A single tryptophan is the only aromatic residue at this site on the UPF0235 protein KGZ69_03000, from Pseudomonadota. It lies on a strand, flanked by loops and a C-terminal helix. A nanobody was varied against this surface. All structures and binding effects were computed, not measured, and may be mistaken.

Target: MAKPNKNKAKGGGKETGNGMPIDTFCAWDGDVLVLNVLGTPAAKRDAIGKPKGNQLKISVTATPEDGKATDHMVRFLAKQFRVAVNDIEVVFGRFNINKQLRIKAPKQLPAIIGKQLAEEN

Starting nanobody: EVQLVESGGGVVQPGGSLRLSCAASGSLSGILLMAWYRQAPGKQRELVALITTDGETDSADSVKGRFTISRVNAKDTVYLQMNSLRPEDTALYYCYMFQGGRYGVPKYWGQGTLVTVSS

Computed backbone of the complex, before any changes:
């Protein structure tokens, strides 16, 4: 269990500590998609929302207790990217709405993510 | 090795229609996204429309309701149907695809096909 972490240096690393700093809400690292997430637990539905700064808003219906919302989000996203749950790593933020995820070799992309990756051209 | 080949560009009057096509010269597995870009003289290249593996689409506000991106089922072919064309749509239109499941996520560009909208 990750304790609350004060390594939220302003501007630096996006409070990532061990995470990959990225200037937008997603980027490729090899065949891995790195995704910065602003989570919304206890929402009416699971959904991928709009970007906010360098994060993508993602809501889940699970309540915000002891990583349950994060576990639910990982299962939701595994379906969206057509990967196994074990292909998604929570780099930081398991117990925080500010998260970074790594999705290994996704076989499908939601359009909002595809658009961001395409616009980096 | 793999090349994207566009076709369907040409000269058309305002209000007219064109359909652009793009096909890969070989079979590409794992295409995550197919898209059309355009670049008008003196302007930055811009994304026009995209389509994902599961058929979800998005397009630039300037072309919404007029342009429709589509793909042939299970093939590496993408189309852009352009209706109600305007002089500001004049540009070189590029096909773009990127391939998942390979390191570096290889990206492929076509050579472009010119669309000119004028009387």
């Amino acid at each position: 269990m990750a304790k609350p972490n004060k390594n939220k240096a302003k501007g630096g690393g996006k409070e990532t500590g061990n995470g990959m700093p990225i200037d937008t809400f997603c980027a490729w690292d090899g065949d891995v998609l790195v995704l910065n997430v602003l989570g919304t637990p206890a929402a009416k539905r699971d959904a991928i929302g709009k970007p906010k700064g360098n994060q993508l808003k993602i809501s889940v219906t699970a309540t915000p207790e002891d990583g349950k919302a994060t576990d639910h989000m990982v299962r939701f996203l595994a379906k969206q990217f057509r990967v196994a749950v074990n292909d998604i790593e929570v780099v930081f933020g398991r117990f925080n709405i500010n998260k970074q995820l790594r999705i290994k070799a996704p076989k499908q992309l939601p359009a909002i993510i595809g658009k961001q990756l395409a616009e980096e051209n | 090795e793999v090349q994207l080949v566009e076709s369907g560009g040409g000269v058309v009057q305002p209000g007219g229609s064109l359909r652009l096509s793009c096909a890969a010269s070989g079979s590409l597995s794992g295409i995550l996204l197919m898209a059309w870009y355009r670049q008008a003289p003196g302007k930055q290249r811009e994304l026009v429309a995209l389509i994902t593996t599961d058929g979800e689409t998005d397009s630039a506000d300037s072309v919404k309701g007029r342009f429709t991106i589509s793909r042939v089922n299970a093939k590496d072919t993408v189309y852009l149907q352009m209706n109600s064309l305007r002089p500001e749509d004049t540009a070189l239109y590029y096909c773009y695809m990127f391939q998942g499941g390979r390191y570096g996520v290889p990206k492929y560009w076509g050579q472009g096909t010119l669309v000119t909208v004028s009387s």

Numbering is sequential along each chain, not by an antibody scheme. Swapped residues are always the nanobody's, and the partners they touch are the target's. Each variant was made from, and compared with, the best design so far.

## Leu50, Tyr96 and Tyr103

The first variant combined Leu50→Trp in CDR2 with Tyr96→Leu and Tyr103→Ser in CDR3. The old residues had packed against Lys115, Asn121 and Gly30 respectively, with Tyr96 also forming a hydrogen bond. Predicted affinity fell. Trp50 found no new partner and Ser103 only grazed Asp31. Leu96 could not hydrogen-bond to Asn121, one plausible cost.

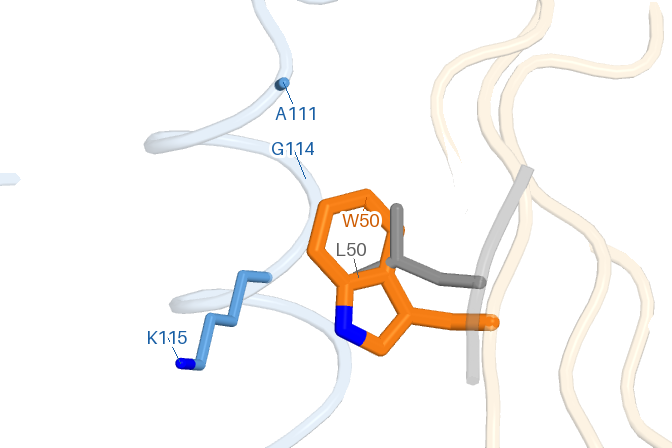
Leu50→Trp near Ala111, Gly114 and Lys115, with the old side chain gray, the new one orange and target residues blue. In every panel, a dashed line is a polar contact in that particular model; the description keeps to bonds found in a majority of the models.

## Gly104

Gly104→Arg replaced a CDR3 residue that brushed Gly30 and Asp31. Predicted binding was much weaker. Arginine formed no salt bridge with Asp31, and the nanobody's Tyr37 and Trp109 lost contacts with Asn121. The local contacts do not explain so large a drop.

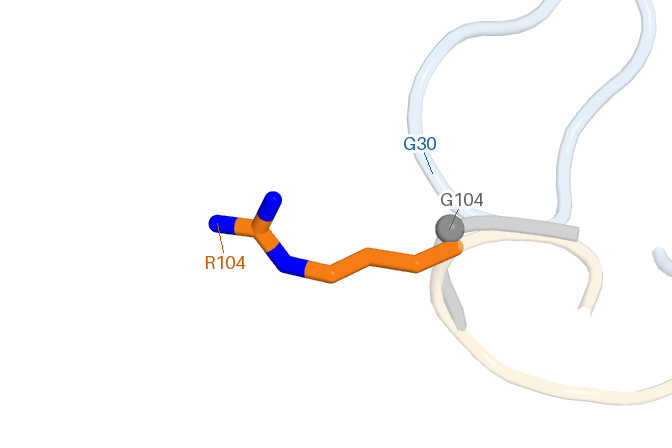
Gly104→Arg beside Gly30.

## Leu32, Asp54 and Tyr103

Leu32→Val, Asp54→Gly and Tyr103→Thr came together. Leu32 in CDR1 had touched Trp28 and the Lys107–Leu109 loop, Asp54 in CDR2 had hydrogen-bonded to Gln108, and Tyr103 had rested on Gly30. The variant scored below the start. Val32 no longer reached Trp28, Gly54 lost its partner and Thr103 shifted to Asp31. Thinner hydrophobic packing may have outweighed new backbone hydrogen bonds from the nanobody's Gly101.

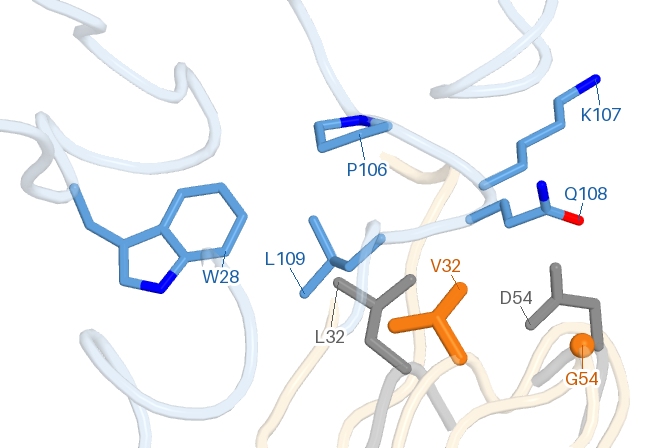
Leu32→Val and Asp54→Gly near Trp28 and Pro106 through Leu109.

## Asp54 and Gly104

Asp54→Gly removed the side chain bonded to Gln108, while Gly104→Glu added one near Gly30 and Asp31. Predicted affinity held level. Both new residues made only glancing contact, suggesting that the Gln108 bond was dispensable and that position 104 did not strictly need glycine.

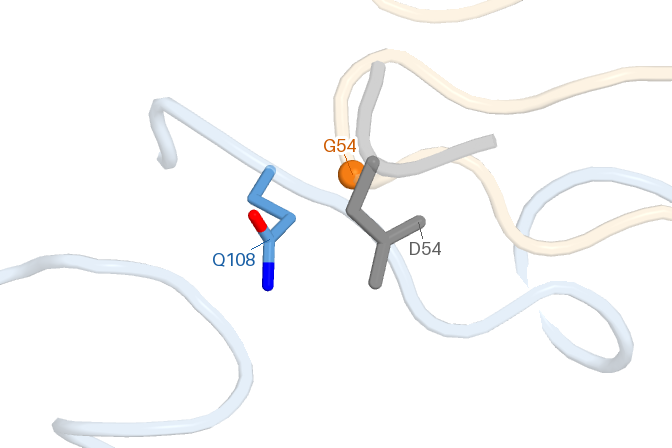
Asp54→Gly beside Gln108.

## Leu33 and Val105

Leu33→Phe in CDR1 and Val105→Phe in CDR3 enlarged residues that had touched only Gly114 and Trp28, respectively. The pair was expected to enhance affinity and was carried forward. Phe33 spread over Leu109, Gly114, Leu117 and Ala118, while Phe105 added Asp31. Glycine and alanine leave room on a helix face, which a flat ring probably filled well, though neither swap was tested alone here.

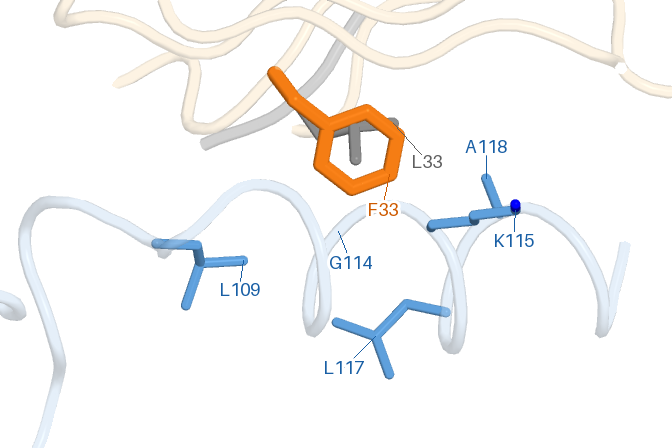
Leu33→Phe among Leu109, Gly114, Lys115, Leu117 and Ala118.

## Tyr103

Tyr103→Gly removed a ring that by now had no stable partner. The variant scored on a par with the best design so far. Glycine just brushed Gly30, so the ring had apparently contributed little.

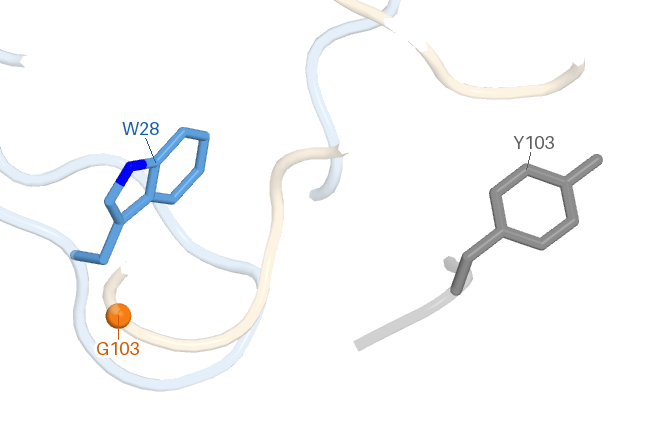
Tyr103→Gly near Trp28, with the old binder laid onto the new pose.

## Asp54

Asp54→Ser shortened the residue hydrogen-bonded to Gln108. Predicted binding was essentially unchanged. Serine kept the packing without the bond, perhaps because water can readily satisfy a glutamine instead.

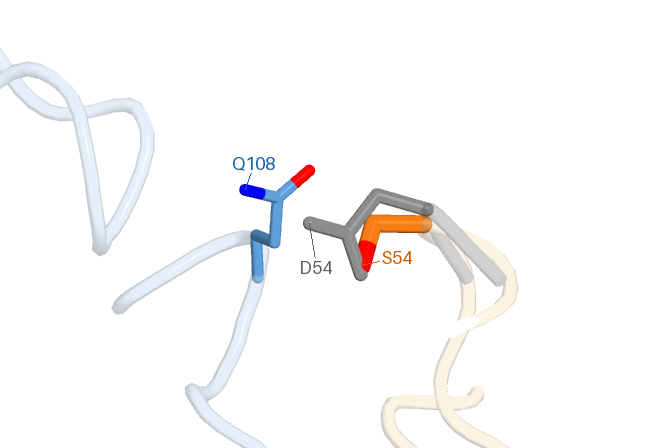
Asp54→Ser beside Gln108.

## Leu32, Asp54 and Phe105

Leu32→Lys, Asp54→Tyr and Phe105→Val altered residues that touched Lys107 through Leu109, Gln108, and Trp28 with Asp31, respectively. This was a far poorer predicted binder, with no reliable pose from which to read contacts. A positive charge at position 32, between Lys107 and greasy Leu109, was a plausible but unproven culprit.

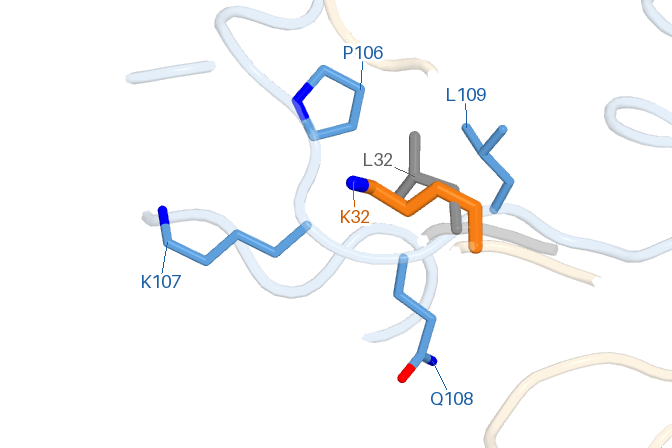
Leu32→Lys near Pro106, Lys107, Gln108 and Leu109.

## Thr52, Gly101 and Phe105

Thr52→Arg, Gly101→Lys and Phe105→Asn came next. Thr52 in CDR2 had packed on Ala111, Gly101 had grazed Asp31, and Phe105 had covered Trp28 and Asp31. Predicted affinity fell sharply, and the complex could not be placed with confidence. Two added positive charges near a lysine-bearing site, and a polar amide facing Trp28, could each have hurt.

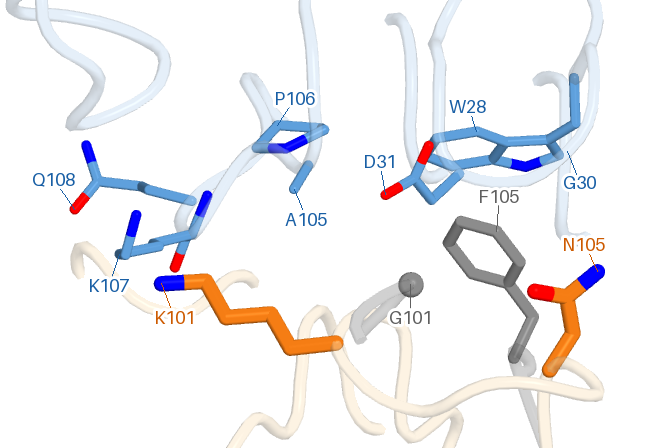
Phe105→Asn and Gly101→Lys near Trp28, Gly30, Asp31 and Ala105 through Gln108, with the variant laid onto the earlier design's pose.

## Thr53, Phe98 and Gly100

Thr53→Ser in CDR2 accompanied Phe98→His and Gly100→Ile in CDR3. Thr53 had skimmed Lys107 and Gln108, Phe98 had packed on Trp28, and Gly100 had lacked a steady partner. The variant scored above the best design so far and replaced it. Ser53 and His98 kept the old contacts, Ile100 met Lys107, and the nanobody's Phe105 gained the target's Ala105 and Pro106. Fuller coverage of that loop was a likely benefit.

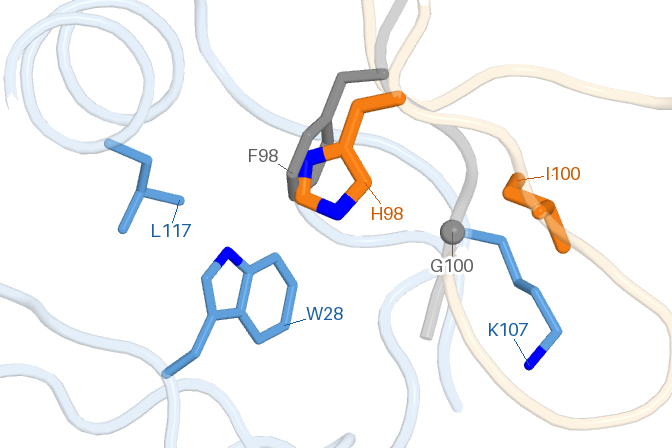
Phe98→His and Gly100→Ile near Trp28, Lys107 and Leu117.

## Tyr96 and Phe105

Tyr96→Asp and Phe105→Ser removed two rings, one bonded to Asn121 and the other spanning Trp28, Asp31, Ala105 and Pro106. The swaps were expected to reduce affinity. Both new residues hydrogen-bonded to Asn121, but Ser105 and the nanobody's His98 left Trp28. The polar contacts apparently could not replace the lost packing.

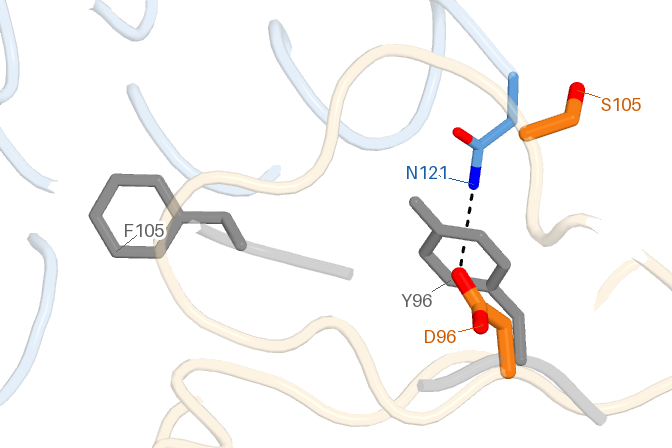
Phe105→Ser and Tyr96→Asp near Asn121, with the old binder laid onto the new pose.

## Asp58 and Ser59

Asp58→Tyr and Ser59→Ala changed CDR2 residues that held Lys115 by a salt bridge and a backbone hydrogen bond. Predicted affinity stayed about the same. Both links vanished, but Tyr58 packed on the lysine and the nanobody's Lys64 no longer sat near that like charge, which may have compensated.

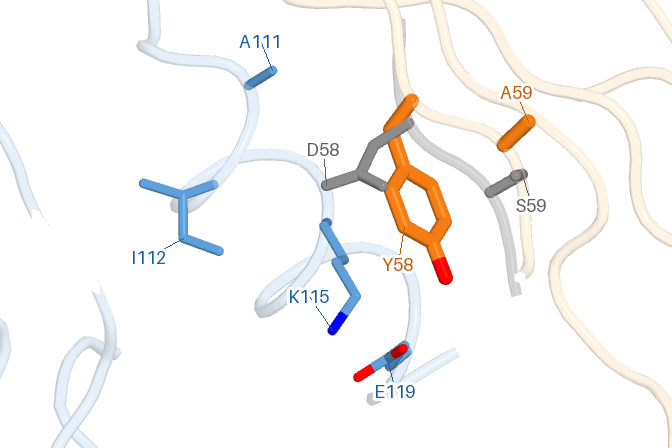
Asp58→Tyr and Ser59→Ala near Ala111, Ile112, Lys115 and Glu119.

## Thr52, Asp54 and Ile100

Thr52→Leu, Asp54→Tyr and Ile100→Trp enlarged the residues touching Ala111, Gln108 and Lys107, respectively. The result was neither a better nor a poorer predicted binder. Leu52 stayed on Ala111, Tyr54 bonded to the backbone of Leu109 and Ala111, and Trp100 to that of Lys107. Losses elsewhere, including the bond from the nanobody's Glu56 to Ala111, may have offset these gains.

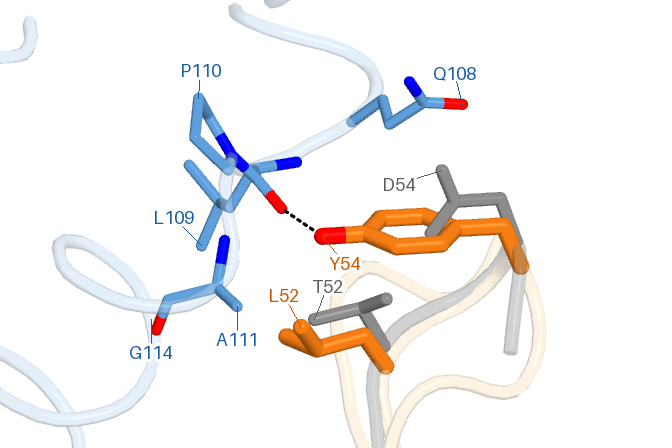
Asp54→Tyr and Thr52→Leu along Gln108 through Ala111 and Gly114.

## Asp54, Glu56 and His98

This variant carried Asp54→Ser, Glu56→Met and His98→Leu. Asp54 had bonded to Gln108, Glu56 in CDR2 to the Ala111 backbone, and His98 had lain against Trp28. Predicted binding was weaker. Met56 and Leu98 hardly reached their partners. Since Ser54 alone had been neutral, those two were the likelier causes.

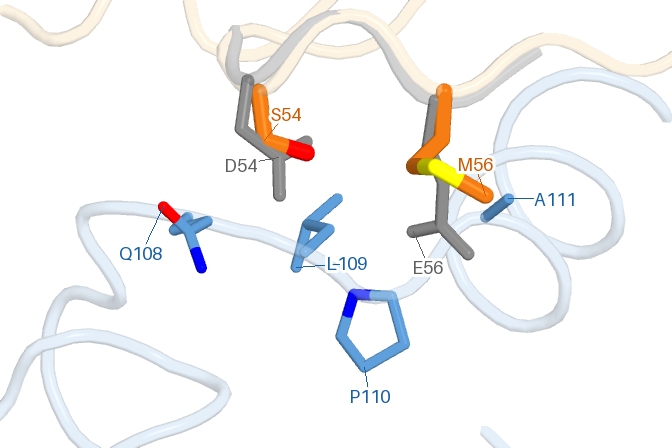
Glu56→Met and Asp54→Ser near Gln108, Leu109, Pro110 and Ala111.

## Leu50, Phe105 and Lys107

Leu50→Ile and Phe105→Asn were joined by Lys107→Tyr in the nanobody's CDR3. Leu50 had packed on Gly114 and Lys115, Phe105 on the Trp28 patch, and the lysine had grazed Asn121. The variant scored below the best design so far. Ile50 kept its partners, whereas Asn105 and Tyr107 had none. Losing nonpolar contact with Trp28 was the most evident cost.

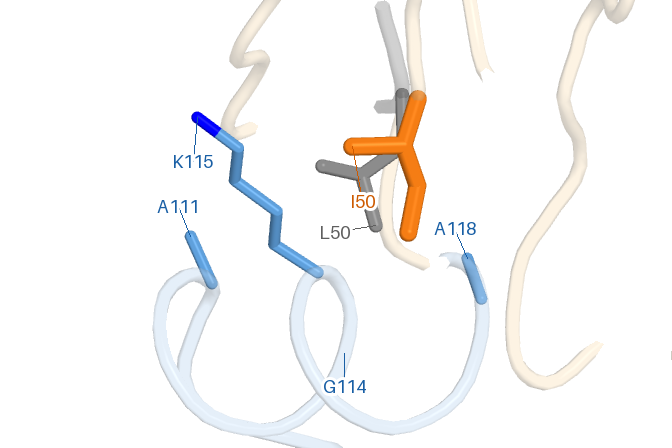
Leu50→Ile near Ala111, Gly114, Lys115 and Ala118.

## Tyr96

Tyr96→Glu replaced the ring that packed against and hydrogen-bonded to Asn121. Predicted affinity fell steeply. Glutamate made no lasting contact, and the nanobody's Tyr37 also let go of Asn121, as His98 did of Trp28. With leucine and aspartate also appearing in poorer variants, this position seemed to need both the ring and its hydroxyl.

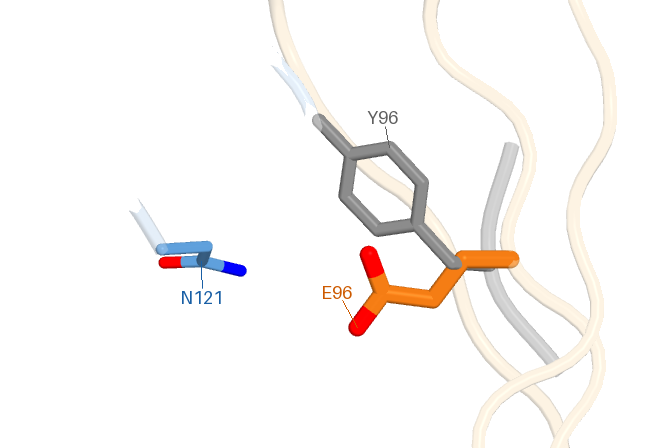
Tyr96→Glu beside Asn121.

## Phe105

Phe105→Val restored the starting residue in place of a ring touching Trp28, Asp31, Ala105 and Pro106. Predicted affinity rose, and the swap was kept. Valine touched only Trp28, but the nanobody's His98 now hydrogen-bonded to that tryptophan and its Ile100 moved onto it. The smaller side chain probably let its neighbors settle. This also suggested that Phe33 had driven the earlier paired gain.

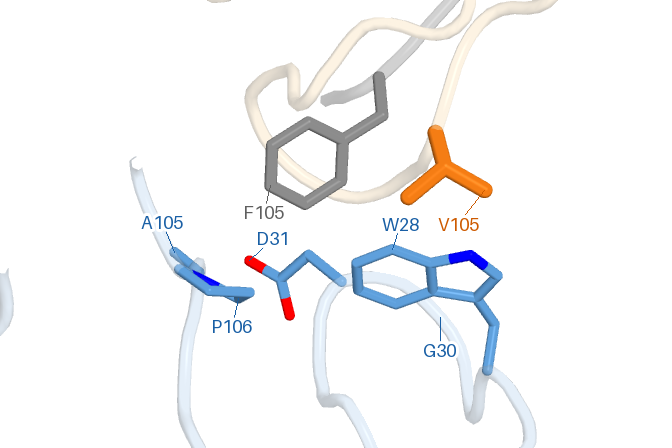
Phe105→Val near Trp28, Gly30, Asp31, Ala105 and Pro106.

## Leu32 and Leu50

Leu32→Val and Leu50→Arg changed one leucine touching Trp28 and Lys107 through Leu109, and another touching Gly114 and Lys115. Predicted binding was far weaker, and no trustworthy pose emerged. Arginine may have repelled Lys115, while valine may have been too short, as in the earlier variant that carried it.

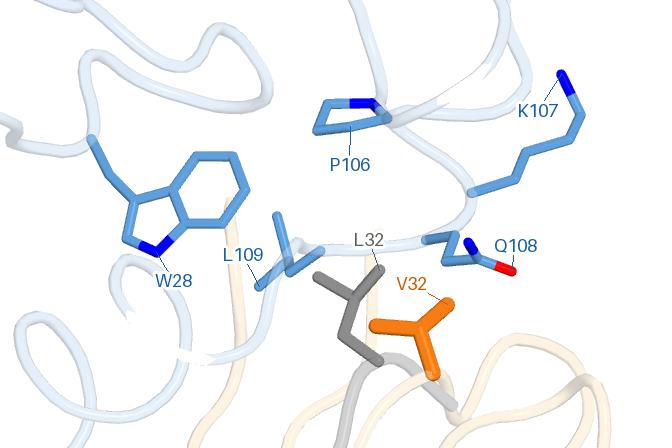
Leu32→Val near Trp28 and Pro106 through Leu109.

## Ile100

Ile100→Gly removed a side chain now nestled among Trp28, Asp31, Ala105 and Pro106. This made a poorer predicted binder. Glycine only brushed Pro106, and the nanobody's His98 lost its bond to Trp28. Isoleucine therefore seemed both to fill this patch and to steady its neighbor.

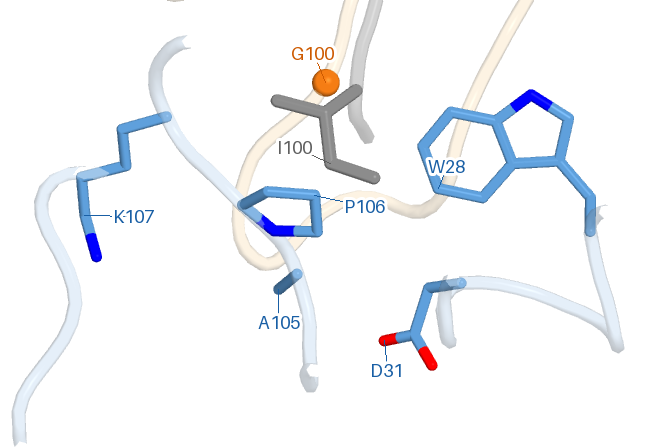
Ile100→Gly near Trp28, Asp31, Ala105, Pro106 and Lys107.

## The best design and what the target wants

The best design overall carried Leu33→Phe, Thr53→Ser, Phe98→His and Gly100→Ile, with Val105 restored. It scored far above the start, and its interface was predicted with confidence.

Final nanobody: EVQLVESGGGVVQPGGSLRLSCAASGSLSGILFMAWYRQAPGKQRELVALITSDGETDSADSVKGRFTISRVNAKDTVYLQMNSLRPEDTALYYCYMHQIGRYGVPKYWGQGTLVTVSS

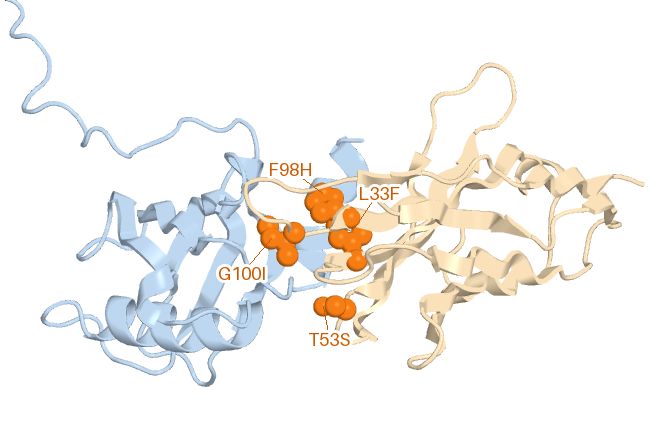
The whole final complex, with the target pale blue, the nanobody pale orange and side chains that differ from the start as orange spheres.

The predictions favored close packing around the target's Trp28, supplied by nanobody Leu32, Ile100 and a compact Val105, with His98 adding a hydrogen bond. The target's Leu109, Gly114 and Ala118 appeared to suit an aromatic ring at nanobody position 33. Its terminal Asn121 favored tyrosine at position 96, supported by framework Tyr37 and Trp109. Nanobody positions 54 and 103 were tolerant, and the salt bridge from position 58 seemed replaceable.

The predictions argued against an acid at position 96, glycine at 100 and arginine at 104. Less certainly, because the swaps came in groups, they disfavored shortening Leu32 or putting a small polar residue at 105. Every variant that introduced lysine or arginine had much weaker predicted binding, and extra hydrogen bonds did not appear to make up for lost packing.